Engineer: The target is a ricin B lectin domain-containing protein from Streptomyces: MSIAKRAATIASLIAAIGISTAPAVSASASGPFPTPSDFRNKASSKCLEVADWSTANGAAVRQWDCHGGNNQKWDSVDGSYVNRNSGKCLEIENWSTADGAAARQWDCHGGKNQKWELFNCDANFACSYLNMNSGRVLEIGAYSTANGTRATQWSHNGGTNQKWFPF

The starting minibinder is: MKILLEFLISRSAKGYYKVQADDDEILESLGLSKEDISKVKAKTAEEGLEIAKKIAKDAGVKAHAVRKINGAYFVYILEE

The predicted pose of the binder on its target:
Amino acid sequence: MSIAKRAATIASLIAAIGISTAPAVSASASGPFPTPSDFRNKASSKCLEVADWSTANGAAVRQWDCHGGNNQKWDSVDGSYVNRNSGKCLEIENWSTADGAAARQWDCHGGKNQKWELFNCDANFACSYLNMNSGRVLEIGAYSTANGTRATQWSHNGGTNQKWFPF
Amino acid sequence: MKILLEFLISRSAKGYYKVQADDDEILESLGLSKEDISKVKAKTAEEGLEIAKKIAKDAGVKAHAVRKINGAYFVYILEE
């Protein structure tokens, strides 16, 4: 494959997209630079949040209608997810390895129950989130679409209730 | 700066790391093969990242930004 061929392809695409002169979006790829700070459930379209804007240890983590509030924003730090409102970490309660154990926020301590890895992402970048202590994934049980349903961990099965858009 | 295309390097259910693109039409318009990208099976996220960067480079497209998120990489192809 010649260098000239690749250069022509790139230049043609750049010109077609209007990179140098376009006032705004010219590509079919949508939206601003992703800030992976949301967890939007694929099954329900709702956002992962700390209940009631709580800053307390042990406060429930649940799904709720997305509203952009800082209790629904989670920043990635050293393998953990820190709630923007409280400064606390997403974790599975009590170091549990059981299916159904609840997600909550707690003071960040670096333990594996507060460590998560993106896992088995689909073509739309909806991913499961593997808890590094238990080997289970974050989910909304029973495909609930209701506000207030607590997030839990469960054995991975690939269901849309176990998939989250990170932005 | 505008993002033209995103790659995601992440762990599959089978334990290997794969590469995905967020827009097949833009991927093809950049001269990148969806089939070739879909066949990537890396042992680590870092290996997957290097493969994705090489795929882009060989097609004459330069990866402009890389963001590491909890065992995965987001790679952004930006408008220059």
């Amino acid at each position: 494959m010649s260098i000239a061929k690749r250069a022509a392809t790139i230049a043609s695409l750049i010109a077609a997209i209007g990179i140098s002169t376009a006032p705004a979006v010219s590509a079919s790829a949508s939206g601003p630079f992703p800030t992976p700070s949301d967890f939007r459930n694929k099954a329900s379209s709702k956002c992962l949040e700390v209940a009631d804007w709580s800053t307390a240890n042990g406060a429930a983590v649940r799904q709720w209608d997305c509203h952009g509030g800082n209790n629904q924003k989670w920043d990635s730090v050293d393998g953990s997810y820190v709630n923007r409102n409280s400064g606390k970490c997403l974790e599975i309660e009590n170091w549990s390895t059981a299916d159904g154990a609840a997600a909550r926020q707690w003071d960040c301590h670096g333990g594996k129950n507060q460590k998560w890895e993106l896992f088995n992402c689909d073509a739309n970048f909806a991913c499961s989130y593997l808890n590094m202590n238990s080997g289970r994934v974050l989910e909304i049980g029973a495909y609930s679409t209701a506000n207030g349903t607590r997030a839990t961990q469960w054995s991975h099965n690939g269901g849309t209730n176990q998939k989250w858009f990170p932005f | 700066m505008k993002i033209l295309l995103e790659f995601l390097i992440s762990r599959s259910a089978k334990g290997y790391y794969k590469v995905q693109a967020d827009d097949d039409e833009i991927l093809e318009s950049l001269g990148l093969s969806k089939e070739d990208i879909s066949k990537v099976k890396a042992k680590t996220a870092e290996e997957g990242l290097e493969i994705a960067k090489k795929i882009a480079k060989d097609a004459g497209v330069k990866a402009h930004a890389v963001r590491k998120i909890n065992g995965a990489y987001f790679v952004y192809i930006l408008e220059e």

Analyst: Every structure and change in binding discussed here is a prediction, not a measurement.

Engineer: What does A13→K do, in a loop of the binder?

Analyst: It ranks far worse than the starting design, our template. A13 rests against the target's N120, while the lysine variant cannot be placed reliably. A long, charged side chain may not fit there.

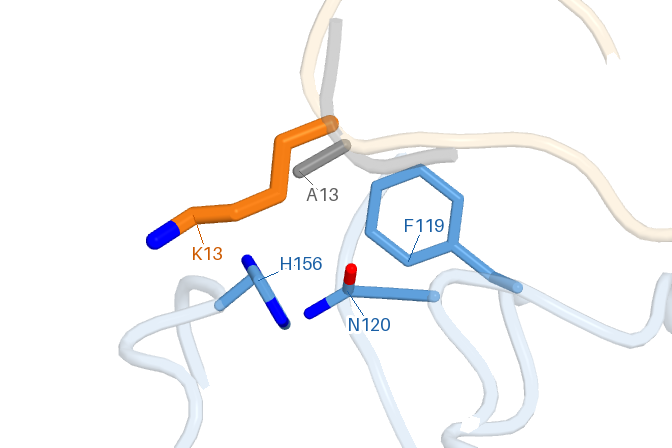
A13→K overlaid on the earlier pose, with the old side chain gray, the new one orange, and target F119, N120 and H156 blue. In every panel, a dashed line is a polar contact in that particular model; only those that persist from model to model count as bonds in the text.

Engineer: And N70→A, in another loop?

Analyst: That is predicted to strengthen binding greatly, so it becomes the template. Asparagine hydrogen-bonds to target S76, Y81 and the G79 backbone. Alanine gives those up, nestles against Y81, E117 and L118, and keeps the backbone hydrogen bond with L118. The binder shifts, and its Q20 loses a hydrogen bond to target C121. A small side chain may let the loop settle more comfortably.

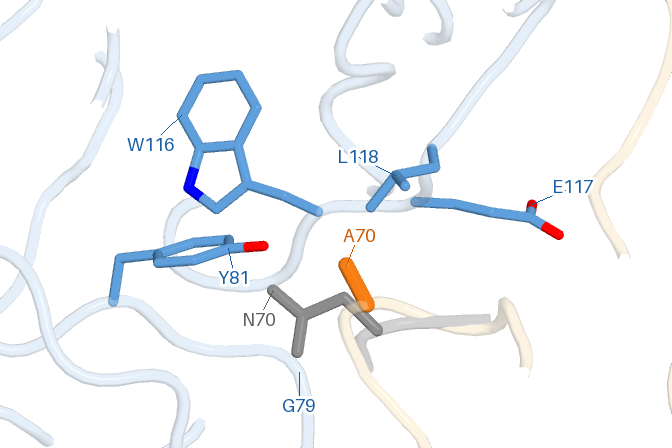
N70→A, with the old binder overlaid on the new pose, beside target G79, Y81, W116, E117 and L118.

Engineer: What about the loop swap D22→N?

Analyst: It is predicted to be harmless, without improving on the template. Both side chains lie against target F125, and binder Q20 regains its bond to the target's C121 backbone. The charge seems dispensable on this template.

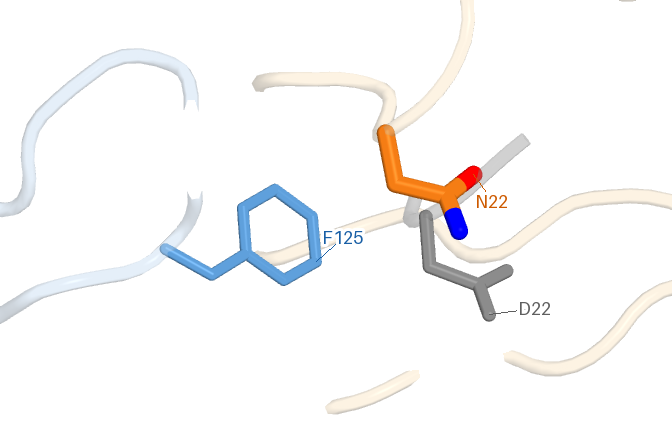
D22→N beside target F125.

Engineer: How does L30→V fare, in the first helix?

Analyst: It ranks worse. Leucine only grazes target I10, and valine target L13. The pose moves, adding some packing but breaking binder Y17's hydrogen bond to target E117 and binder Y76's contact with target F33. Valine suits helices less well, so the cost may be indirect.

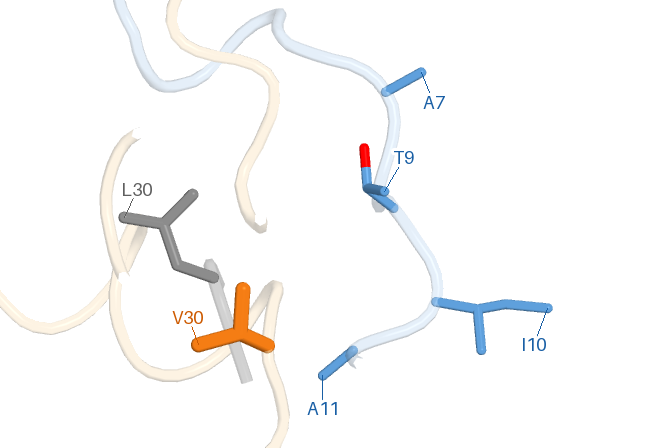
L30→V near target A7, T9, I10 and A11.

Engineer: And M1→E, at the binder's N-terminus?

Analyst: It is computed to be very unfavorable. Neither residue holds a lasting contact with the target. The binder repositions, however, and its A13, Y17 and L78 let go of target N120, E117 and F33, respectively. Why glutamate has this effect is unclear.

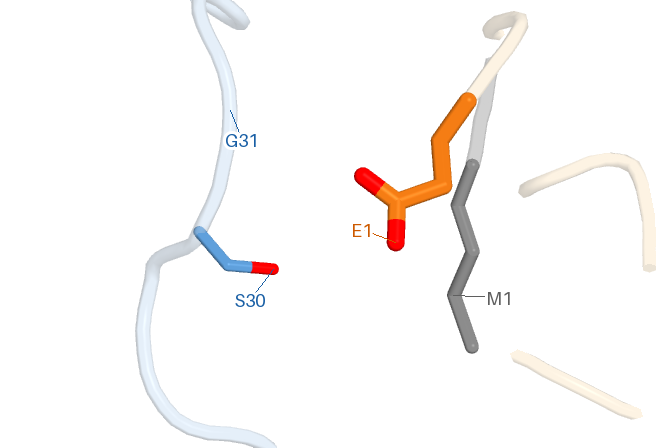
M1→E, with the old binder overlaid on the new pose, near target S30 and G31.

Engineer: What happens with S12→A, in the first strand?

Analyst: It is predicted to weaken binding. Serine brushes target F119 and N120, and alanine only F119. The neighboring binder residue A13 also loses its packing against N120, so serine may help position this stretch.

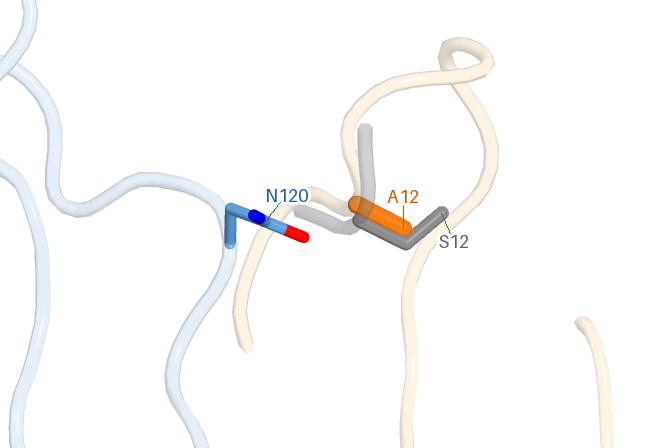
S12→A, with the old binder overlaid on the new pose, beside target N120.

Engineer: Back at the N-terminus, what about M1→G?

Analyst: This variant ranks worse. Like methionine, glycine has no stable partner on the target. The altered pose even adds packing, of binder R67 against target F33 and binder F74 against target P166, so the contacts don't explain the loss.

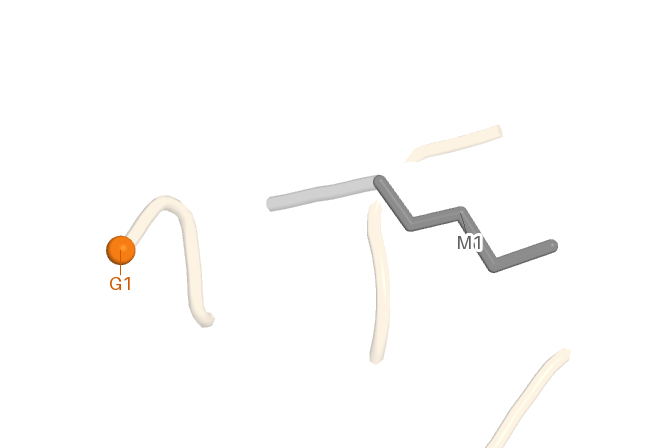
M1→G, with the old binder overlaid on the new pose and no target residue close enough to draw.

Engineer: And D22→V, in its loop?

Analyst: It is predicted to be very harmful. Valine still meets target F125, but the binder shifts, gaining contacts elsewhere while its Y76 leaves target F33. Since asparagine is tolerated, the loop may prefer a small polar residue to a nonpolar one that branches near the backbone.

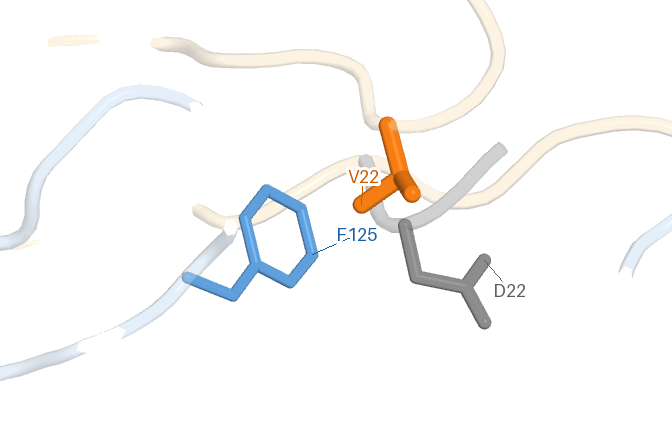
D22→V beside target F125.

Engineer: D58→R reverses a charge in the third helix. What follows?

Analyst: It ranks about the same, and the template stays. Neither side chain engages the target steadily, which probably explains the tolerance. A new contact between binder R67 and target F33 brings no evident benefit.

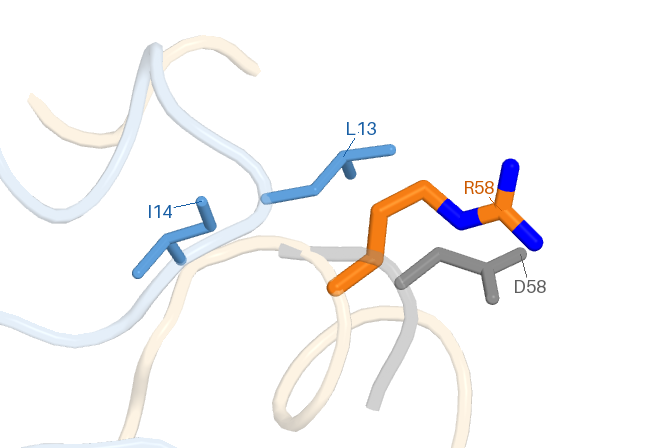
D58→R near target L13 and I14.

Engineer: What does R11→A do, in the first strand?

Analyst: It is predicted to weaken binding sharply. In the template, R11 lies against target E117 and F119, forms a salt bridge with E117, and pairs its backbone with that of N120. With alanine, no reliable pose emerges, suggesting that the arginine side chain is an anchor.

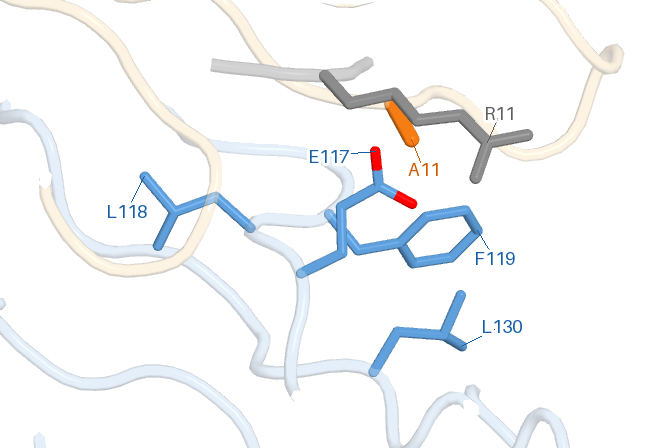
R11→A with target E117, L118, F119 and L130.

Engineer: And R11→M?

Analyst: It ranks far worse than the template. Methionine preserves the packing against target F119 and the backbone bond with N120, but loses E117. A long side chain appears insufficient without the positive charge.

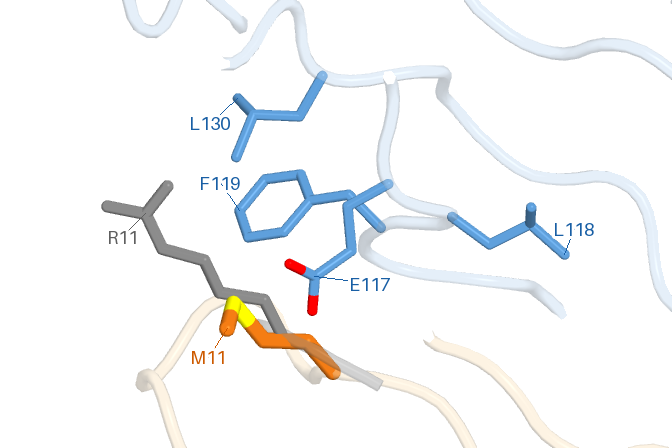
R11→M with target E117, L118, F119 and L130.

Engineer: What about R11→V?

Analyst: That is computed to be very unfavorable, and the binder's placement becomes uncertain. Valine has neither the reach nor the charge to pair with target E117. All three replacements remove that salt bridge, making it the likely common cause.

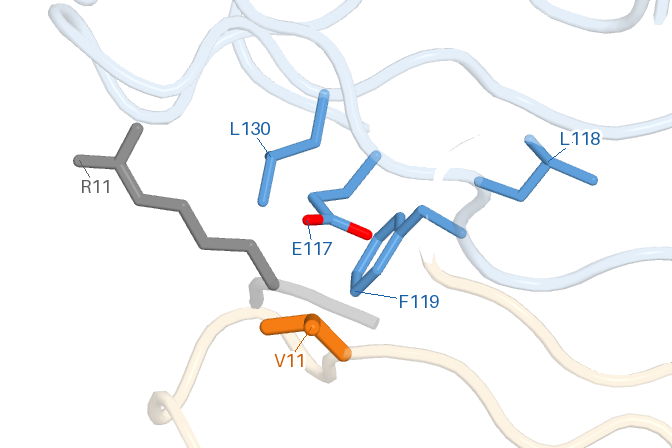
R11→V with target E117, L118, F119 and L130.

Engineer: How does F7→L fare, on the same strand?

Analyst: It is predicted to be helpful and joins N70→A in the template. Both side chains only skim target F125, but the pose adjusts and binder D22 gains a salt bridge with target R6. The benefit may come from that repositioning.

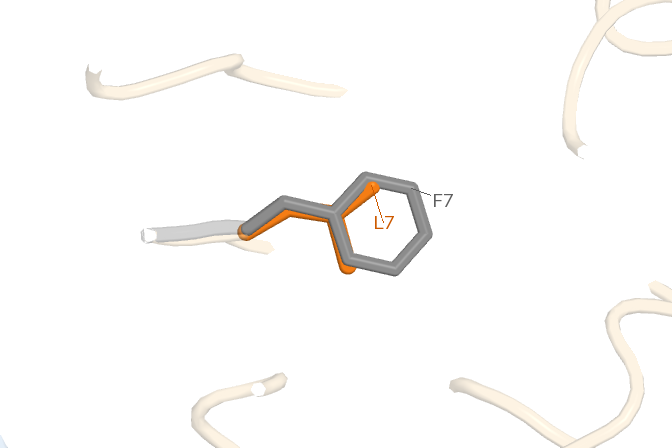
F7→L, with the old binder overlaid on the new pose and no target residue close enough to draw.

Engineer: And R67→Q, in the third strand?

Analyst: Predicted binding is about unchanged, so the swap is not kept. Arginine's hydrogen bond to the target's P34 backbone gives way to glancing contacts with S28, A29, P34 and P36, while binder D22 picks up target S2. That hydrogen bond seems nonessential.

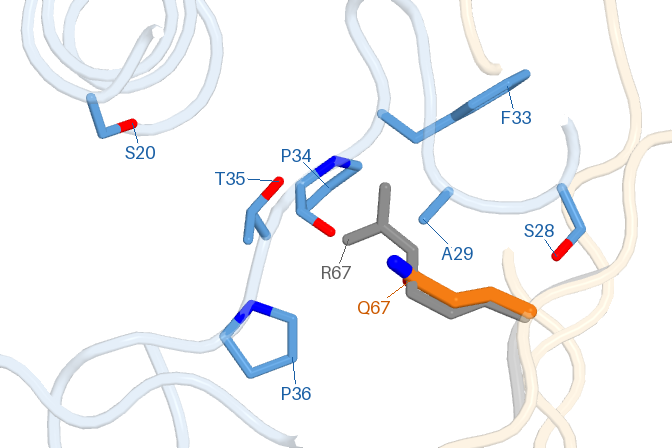
R67→Q with target S20, S28, A29 and F33 through P36.

Engineer: What about K2→M, in the N-terminal loop?

Analyst: It is computed to be neutral, leaving the template as it is. Lysine has no steady partner, whereas methionine meets target A7 and binder D23 forms a salt bridge with target K5. Binder M1 and Y76 lose their packing against target F33 and P34, respectively, so gains and losses may cancel.

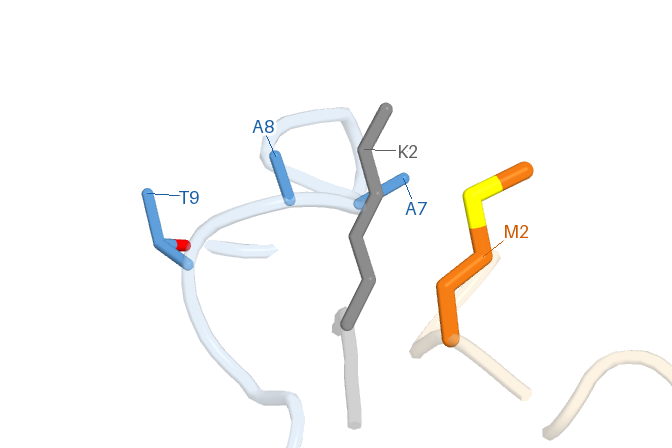
K2→M near target A7, A8 and T9.

Engineer: Returning to the third strand, what does R67→V do?

Analyst: It ranks about level with the template and is not carried forward. Valine trades the bond to target P34 for packing against A16. Binder D22 exchanges its salt bridge with target R6 for contacts with the target's S2 and I3. Position 67 appears to accept quite different chemistries.

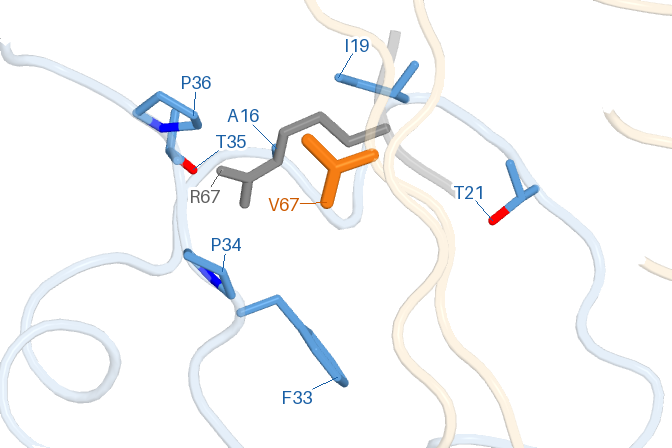
R67→V with target A16, I19, T21 and F33 through P36.

Engineer: And the charge reversal E6→K, in the first strand?

Analyst: It is predicted to be harmless but no better, so the template keeps E6. Glutamate touches target F125 and forms a salt bridge with target R6. Lysine retains F125 and adds F167, while R6 loses its bridges to both binder E6 and D22. Either those bridges contribute little or the new packing compensates.

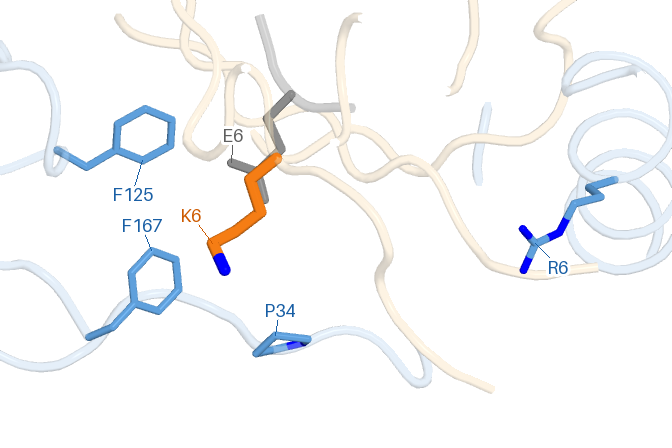
E6→K with target R6, P34, F125 and F167.

Engineer: What happens with the loop swap A70→H?

Analyst: It ranks far worse. Histidine keeps alanine's contacts, packs more widely, and hydrogen-bonds to target S76, Y81 and the backbones of G79 and W116. Meanwhile, the pose moves and binder D22 loses its bridge to target R6. As with asparagine, the extra bonds may not repay the cost of fitting in a larger polar group and stripping away its water.

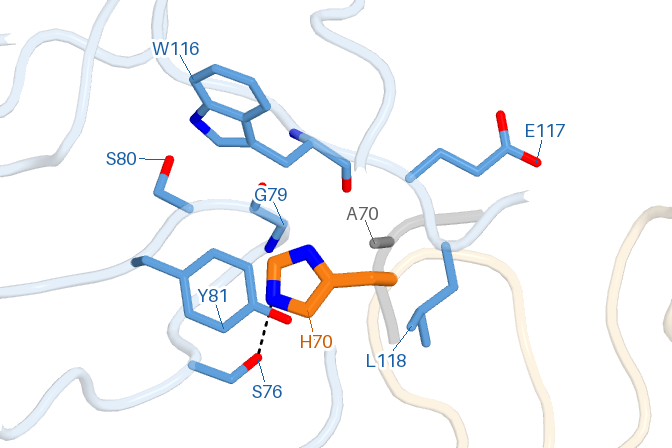
A70→H with target S76, G79, S80, Y81, W116, E117 and L118.

Engineer: Which design is best overall?

Analyst: The one carrying N70→A and F7→L, which ranks far better than the start and has a confidently predicted interface: MKILLELLISRSAKGYYKVQADDDEILESLGLSKEDISKVKAKTAEEGLEIAKKIAKDAGVKAHAVRKIAGAYFVYILEE

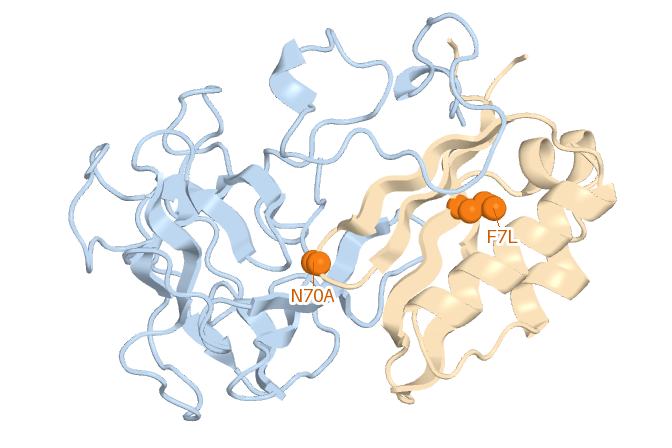
The final complex, with the target pale blue, the binder pale orange, and the side chains from F7→L and N70→A as orange spheres.

Engineer: So what does this target want from a binder?

Analyst: The predictions favor arginine at binder position 11, pairing with target E117 and lying against F119, and a small alanine at 70, against target Y81, E117 and L118. Both positions also make backbone hydrogen bonds to the target. Leucine is preferred to phenylalanine at 7, probably for indirect reasons.

In the modelled interface, binder L8, A72 and F74 cover the target's hydrophobic patch around L118, F125 and F167, while binder M1, I3, A65, Y76 and L78 gather around target F33. Of these, only M1 is varied, and methionine ranks above glutamate and glycine.

The predictions also favor keeping binder S12, A13 and L30, with a small polar residue at 22. Positions 2, 6, 58 and 67 tolerate the swaps tried. The changes most strongly disfavored are replacing R11 with a neutral residue, placing asparagine or histidine at 70, and introducing lysine at 13, valine at 22 or glutamate at 1.